Sequence edits to an antibody Fv modelled against a winged helix-turn-helix protein

The target was a winged helix-turn-helix domain-containing protein from Muribaculum intestinale.

Target sequence: MVPIFTKFFYPVLKFLESGTVQNLKSAVLYVSDYFNLSDEDCQEKIKSGRATKVYDRVQWTMTYLKAAGLIISPKRGRYVITSKGKEVLNSDVTELNQKDLCKVSPEFEDFFHGKN

Starting Fv, numbered sequentially along each chain: VH: DVQLQESGPSLVKPSQTLSLTCSVTGDSITGKAFSWIRKFPGNRLEYMGYVNPADDNYYNPSLKSRISITRDTSKNQYYLDLNSVTTEDTATYYCANWGLYYWGQGTLVTVSA VL: DIVLTQSPATLSVTPGNSVSLSCRASQSVGTDLHWYQQKSHESPRLLIKYATTRLSGIPSRFSGSGSGTDFTLSINSVETEDFGMYFCQQDDSDLRTFGGGTKLEIK

This is the structural model for those sequences.
Amino acid sequence: MVPIFTKFFYPVLKFLESGTVQNLKSAVLYVSDYFNLSDEDCQEKIKSGRATKVYDRVQWTMTYLKAAGLIISPKRGRYVITSKGKEVLNSDVTELNQKDLCKVSPEFEDFFHGKN
Amino acid sequence: DVQLQESGPSLVKPSQTLSLTCSVTGDSITGKAFSWIRKFPGNRLEYMGYVNPADDNYYNPSLKSRISITRDTSKNQYYLDLNSVTTEDTATYYCANWGLYYWGQGTLVTVSA
Amino acid sequence: DIVLTQSPATLSVTPGNSVSLSCRASQSVGTDLHWYQQKSHESPRLLIKYATTRLSGIPSRFSGSGSGTDFTLSINSVETEDFGMYFCQQDDSDLRTFGGGTKLEIK
Repeated sequence: MVPIFTKFFYPVLKFLESGTVQNLKSAVLYVSDYFNLSDEDCQEKIKSGRATKVYDRVQWTMTYLKAAGLIISPKRGRYVITSKGKEVLNSDVTELNQKDLCKVSPEFEDFFHGKN
Repeated sequence: DVQLQESGPSLVKPSQTLSLTCSVTGDSITGKAFSWIRKFPGNRLEYMGYVNPADDNYYNPSLKSRISITRDTSKNQYYLDLNSVTTEDTATYYCANWGLYYWGQGTLVTVSA
Repeated sequence: DIVLTQSPATLSVTPGNSVSLSCRASQSVGTDLHWYQQKSHESPRLLIKYATTRLSGIPSRFSGSGSGTDFTLSINSVETEDFGMYFCQQDDSDLRTFGGGTKLEIK
């Protein structure tokens, strides 16, 4: 089973913890292993058929983590963790959801509630 | 400003499916999550669930076998379907954003033979 | 389910007097407790988020306090436009729940 969207927030951020620049493909491979996904899970498509569910959820996760200031995109398709993102990982947190992002980031709360 | 408006039938017969639309203006629903809530006669509020980006959901366990929340990003709308309704589903139905900061005006749905 | 118990169920008050509304949670919700006002034939209006934070445009006579299981909404010097229903709501988890409400009415 592909996990629900919010389950991706922590492992994607964790994947970036080393501080190296990464891309979406590498993040997809990491979370697929993290969730122990089957080949069938990794091939499951979204309704439009334009992407896999895993890829789509990783992509939305990058958007959310960036809106929260936990990562930045130094180049299109490239991502790197911020010091704020590292602080979240150092807090003994092992899960994140939308409410957690609102609590650590007023900017995310404004983004998520429709004022941008 | 973001505005939400519920629409749909005001009367539904028992055993049918209650289908409602929430129309959102002033923001895109594509990257954000949205909720349905209902208020029964007697002022009891019940959270029904939400839809996320990538069309996954959270549903109140008491409704899980009967509820579906879907969306159409091209129309900037999201939807409630509640199957197999009874008179106990008579309520005012509200759409709202995920955080329940902004609510629609509500629409009364009566379930009656 | 996290049960929120509001008391009293009805509170009659003369305008100008101050009141406090209670909300008790069946387990700790930290500060993830929010207060709403709902007047007749209107949608709920968020007053206080995260137990204590007043939203923009909410009069300063409204204040919230508490954490964990015990929460209070205070209205200092009640005005005639304040009469209506008041609900607490928790979102400590995805299954949000509401209190049964307190009706604030004119004495």

All structures were predicted, and every binding outcome was computed from them rather than measured.

1. VH Y101D/VL D92Y/VL L95P looked like a large step backward in predicted binding from the starting design, the first running best. In CDR-H3, VH D101 still touched target H113 but lost the tyrosine's hydrogen bond to target E109, whose charge it may have repelled. VL Y92 gave up a salt bridge to target K99, while VL position 95 made no steady contact.

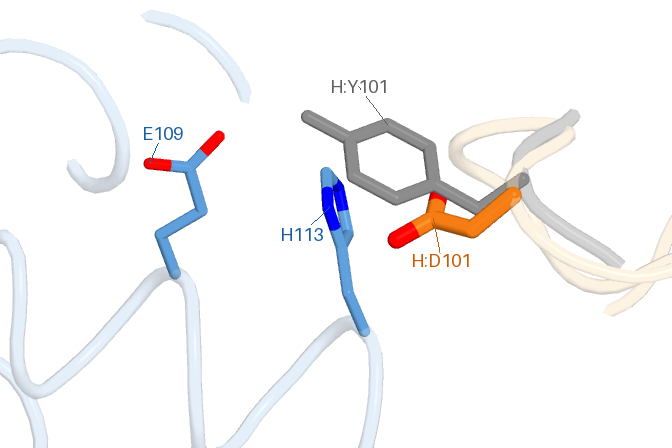
VH Y101D near target E109 and H113, with the old side chain gray, the new one orange and target residues blue. In every panel, a dashed line is a polar contact in that particular model; the text follows the consensus of the predictions, so the two can differ.

2. For VH K32R/VH P53D/VL Y50F, the computed verdict was a greatly impaired binder. VH P53, in CDR-H2, had nestled against target F5, W60 and Y64, whereas aspartate reached only W60, and its charge probably suited this aromatic patch poorly. VH R32 kept a hydrogen bond to the target F111 backbone, and VL F50 leaned on target K103.

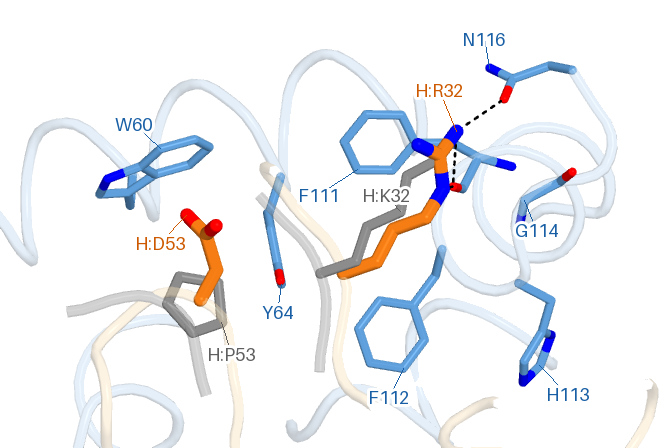
VH K32R/P53D with target W60, Y64, F111 and F112.

3. Introduced alone, VH D56L was a major setback for predicted binding. The CDR-H2 aspartate had formed a salt bridge with target R57 and a hydrogen bond to the target F5 backbone. A leucine side chain can make neither, and the variant could not be placed reliably on the target.

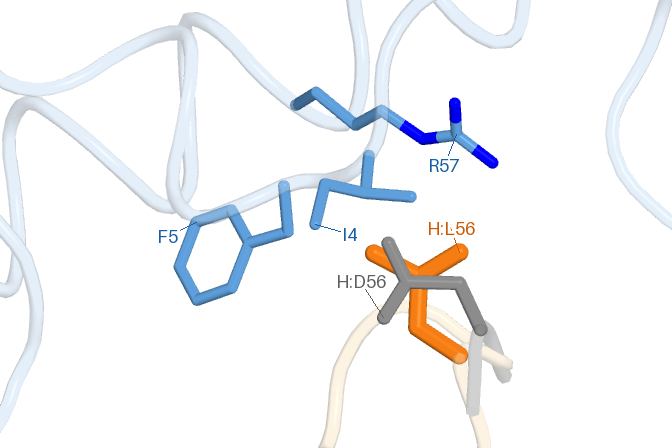
VH D56L beside target I4, F5 and R57.

4. With VH P53V/Y58F, the Fv was expected to bind more tightly, and this variant became the running best. VH V53 lay against target F5 and W60, suggesting that a compact nonpolar residue suited the patch. VH position 58 made no steady contact, and VH K32 lost its hydrogen bond to target F111, so the contacts did not readily explain the gain.

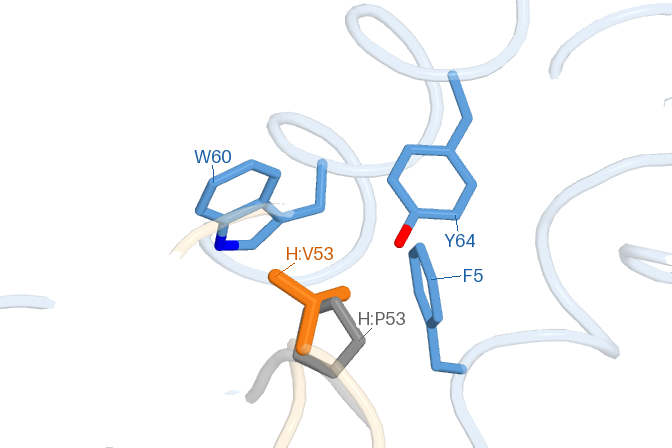
VH P53V with target F5, W60 and Y64.

5. VH N52Q/Y101T made little difference in the predictions and was not retained. The longer VH Q52 hydrogen-bonded to target Q98, which the asparagine had only grazed, while VH T101 lost touch with target E109 and H113. Either these effects offset each other or the tyrosine was dispensable.

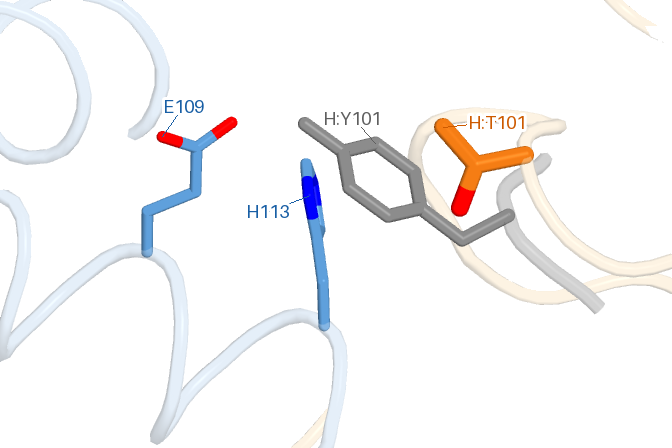
VH Y101T near target E109 and H113.

6. VH G31W/VH N52I/VL Y50R was judged a weaker binder in the model. Yet VH W31, in CDR-H1, added contact with target W60, T63 and F111, VH I52 met target F5 and Q98, and VL R50 formed a salt bridge with target E109. These additions left the decline unexplained.

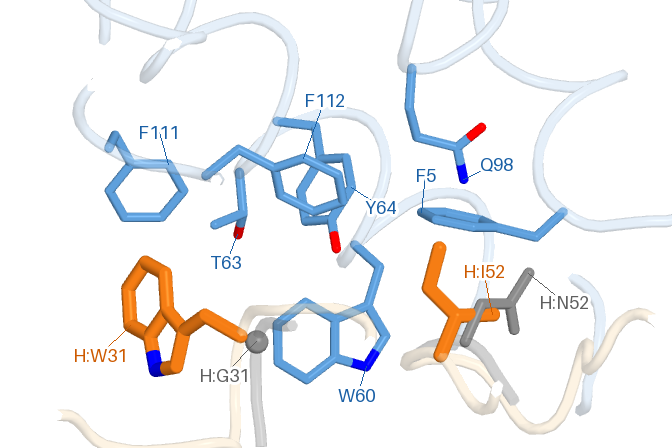
VH G31W/N52I among target F5, W60, T63, Y64, Q98 and F111.

7. Introduced together, VH D56W/N97S/Y102S sharply reduced predicted binding. VH W56 rested against target F5, T6 and Q98 but lacked the salt bridge to target R57, a likely cost given variant 3. In CDR-H3, VH S97 lost a hydrogen bond to the target H113 backbone, and VH S102 no longer reached target G114.

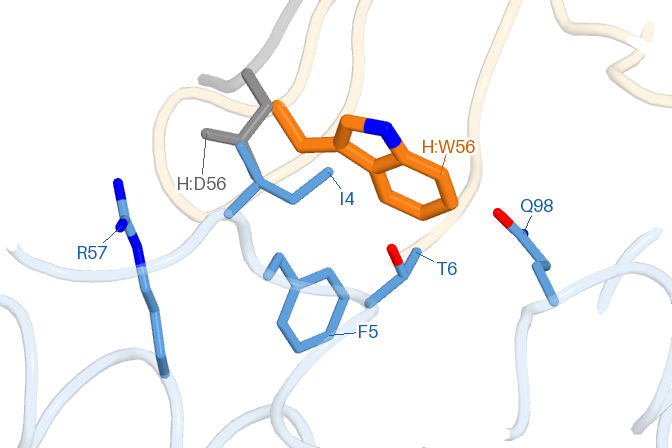
VH D56W with target I4, F5, T6, R57 and Q98.

8. With VH A33P/V53H/Y101D, the Fv was expected to bind much less tightly. VH P33 touched target Q98 as well as F112, and VH H53 kept the valine's partners, though with a larger, more polar side chain. VH D101 again lost the bond to target E109. No edit could be blamed individually.

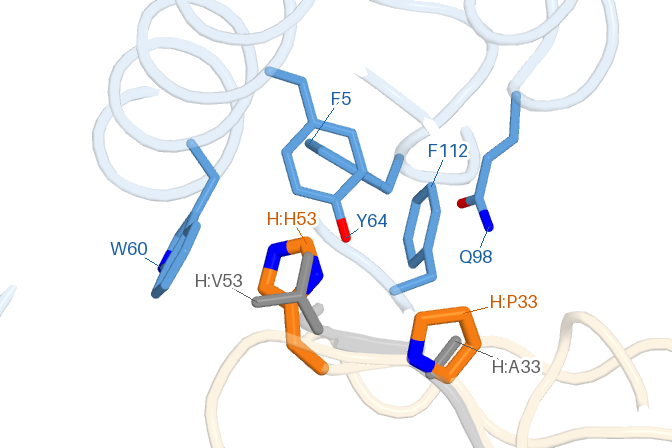
VH V53H/A33P with target F5, W60, Y64, Q98 and F112.

9. VH A33I looked like an improvement in predicted binding and joined the running best. In CDR-H1, alanine had touched only target F112, whereas isoleucine also reached target Q98, and VH N52 settled against target F5. The larger nonpolar side chain probably filled space beside the F112 ring.

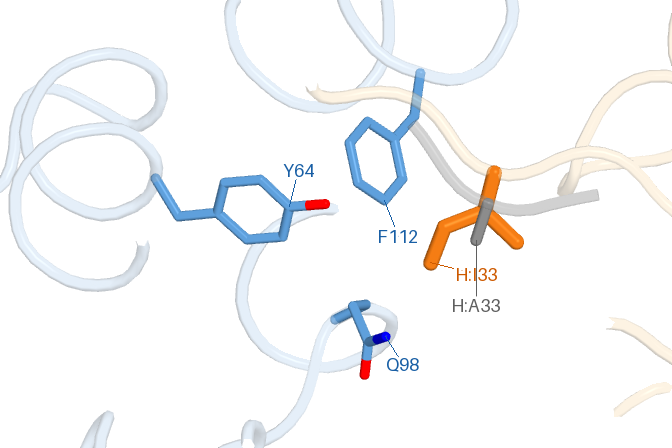
VH A33I with target Y64, Q98 and F112.

10. For VH I33A/VH Y101D/VL D92Y, the prediction was severe impairment. Back at alanine, VH position 33 lost target Q98 and F112, while VL Y92 made a backbone hydrogen bond to target K99. VH D101 lost its hydrogen bonds to target E109 and H113. Since threonine had been tolerated there, negative charge near E109 was a plausible liability, although never tested alone.

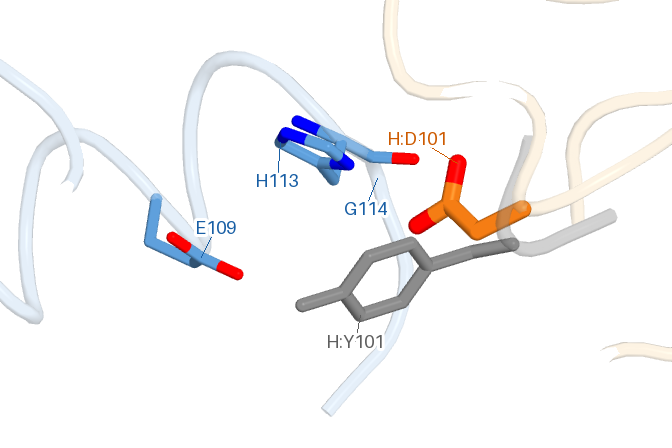
VH Y101D near target E109, H113 and G114.

11. Introducing VH A54W/W98Y was a large setback for modelled binding, leaving no reliable placement of the Fv. VH A54 had fitted against target F5 and R57, where tryptophan may have been too bulky. VH W98 had spanned target Q98, K99 and F112, which a smaller ring might cover less well.

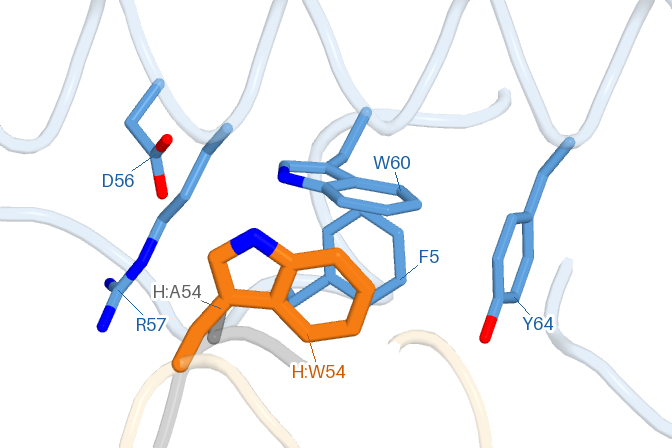
VH A54W with target F5, D56, R57, W60 and Y64.

12. With VL Y50H, the Fv was expected to bind less tightly. The CDR-L2 tyrosine had only brushed target K103 and E109, and histidine made no steady contact. VL D91 gained a salt bridge to target K99, so the contacts offered little explanation, though even light coverage by tyrosine may have mattered.

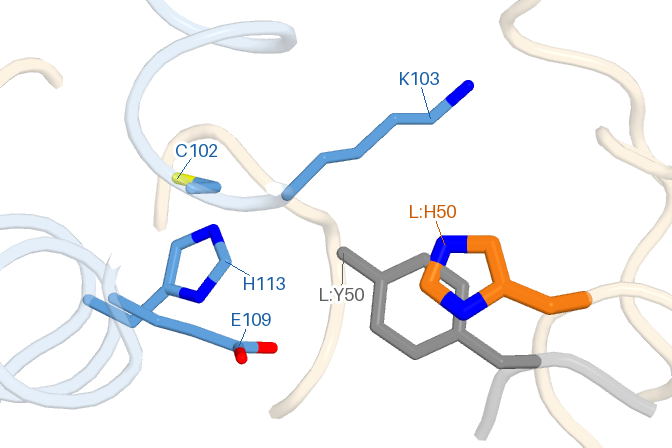
VL Y50H near target C102, K103, E109 and H113.

13. VH F34Y/VL L55M/VL D94G appeared to improve predicted binding and was carried into the running best. None of these positions held steady contact with the target before or after. However, the VH V2 backbone gained a hydrogen bond to target N116, and VH K32 regained its bond to the target F111 backbone, suggesting an indirect effect on loop or domain positioning.

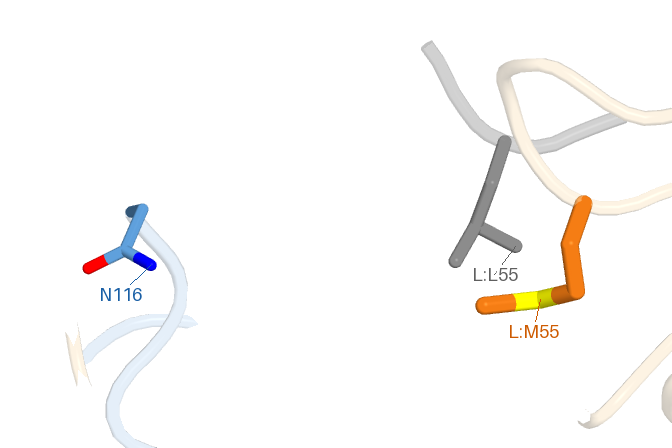
VL L55M shown with target N116.

14. For VH D56Q, the computed verdict was an impaired binder. Glutamine preserved the hydrogen bond to the target F5 backbone and touched target I4 and R57, but could not form the salt bridge. The VH A54 backbone also lost its bond to R57. Polarity without charge seemed insufficient.

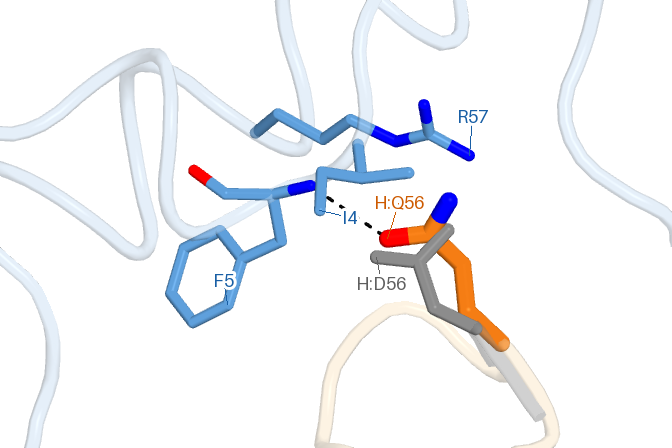
VH D56Q beside target I4, F5 and R57.

15. VH N97D was a roughly neutral change for predicted binding and was not adopted. Aspartate stayed against target H113 but lost the asparagine's hydrogen bond to its backbone. New contacts elsewhere, including a hydrogen bond from VH Y50 to target Q98, may have compensated.

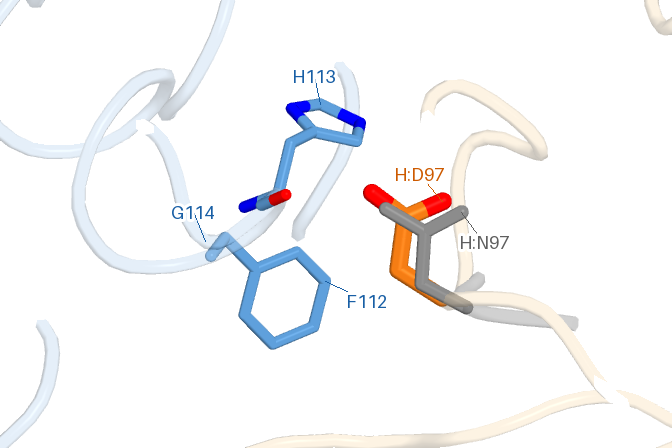
VH N97D near target F112, H113 and G114.

16. With VH D56L, now in a later background, the Fv was expected to bind far less tightly. Leucine lay against target I4, F5 and R57 but lost both the salt bridge and the F5 backbone hydrogen bond. Glutamine had kept that hydrogen bond at a smaller cost, suggesting that both interactions contributed.

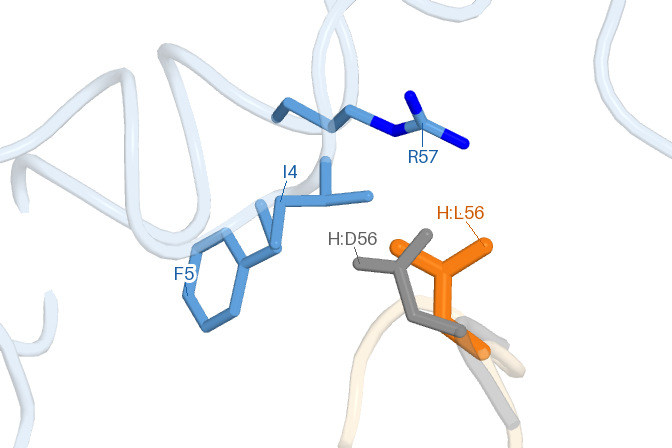
VH D56L with target I4, F5 and R57.

17. VH T30I/VL S93T/VL R96Y looked about level with the running best in the predictions and did not replace it. VH position 30 only skimmed target W60 with either side chain, and neither CDR-L3 position engaged the target steadily, consistent with a tolerant periphery.

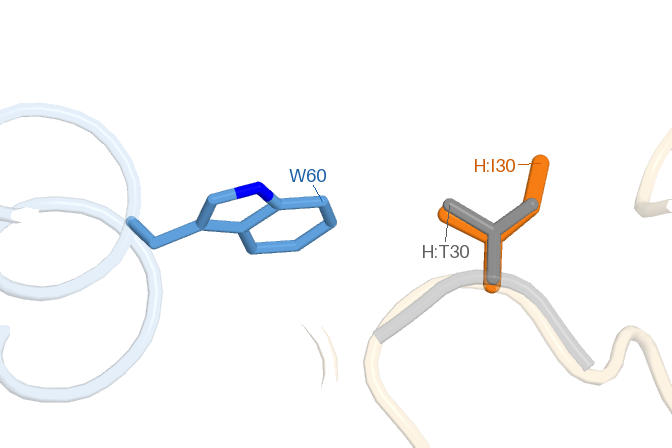
VH T30I near target W60.

The best design overall was variant 13, carrying VH A33I/F34Y/P53V/Y58F and VL L55M/D94G. It was predicted to bind far better than the starting Fv, with a confidently modelled interface.

Final sequence: VH: DVQLQESGPSLVKPSQTLSLTCSVTGDSITGKIYSWIRKFPGNRLEYMGYVNVADDNFYNPSLKSRISITRDTSKNQYYLDLNSVTTEDTATYYCANWGLYYWGQGTLVTVSA VL: DIVLTQSPATLSVTPGNSVSLSCRASQSVGTDLHWYQQKSHESPRLLIKYATTRMSGIPSRFSGSGSGTDFTLSINSVETEDFGMYFCQQDDSGLRTFGGGTKLEIK

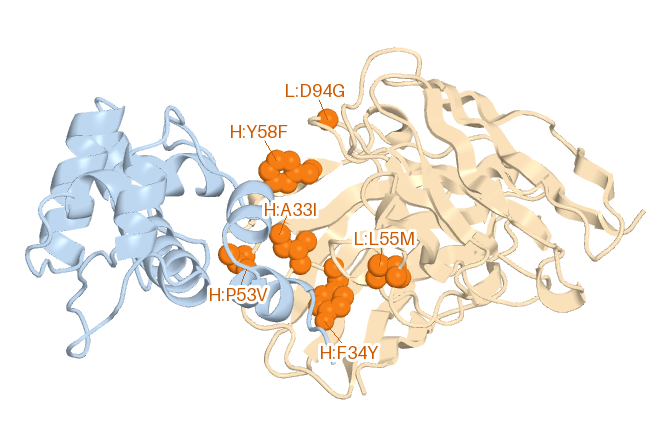
The final complex, with the target pale blue, the binder pale orange and side chains that differ from the start as orange spheres.

The predictions favored, most clearly, aspartate at VH 56, pairing with target R57 and the F5 backbone. They also favored isoleucine at VH 33 against target F112 and, with less direct evidence, a compact nonpolar residue at VH 53 against target F5, W60 and Y64, with a small one at VH 54. The favored interface retained VH W98 across target Q98, K99 and F112, hydrogen bonds from VH G31 and K32 to target Y64 and F111, and VH Y101 beside target E109 and H113. Complementary charges completed it, with VL D32 meeting target K99 and VL K49 meeting target E109, although neither was varied.

The predictions argued against removing the charge at VH 56 or placing histidine at VL 50. From combined edits only, they also cautioned against aspartate at VH 101, charged or larger polar residues at VH 53, and bulk at VH 54. Additional contacts alone were no assurance of better predicted binding.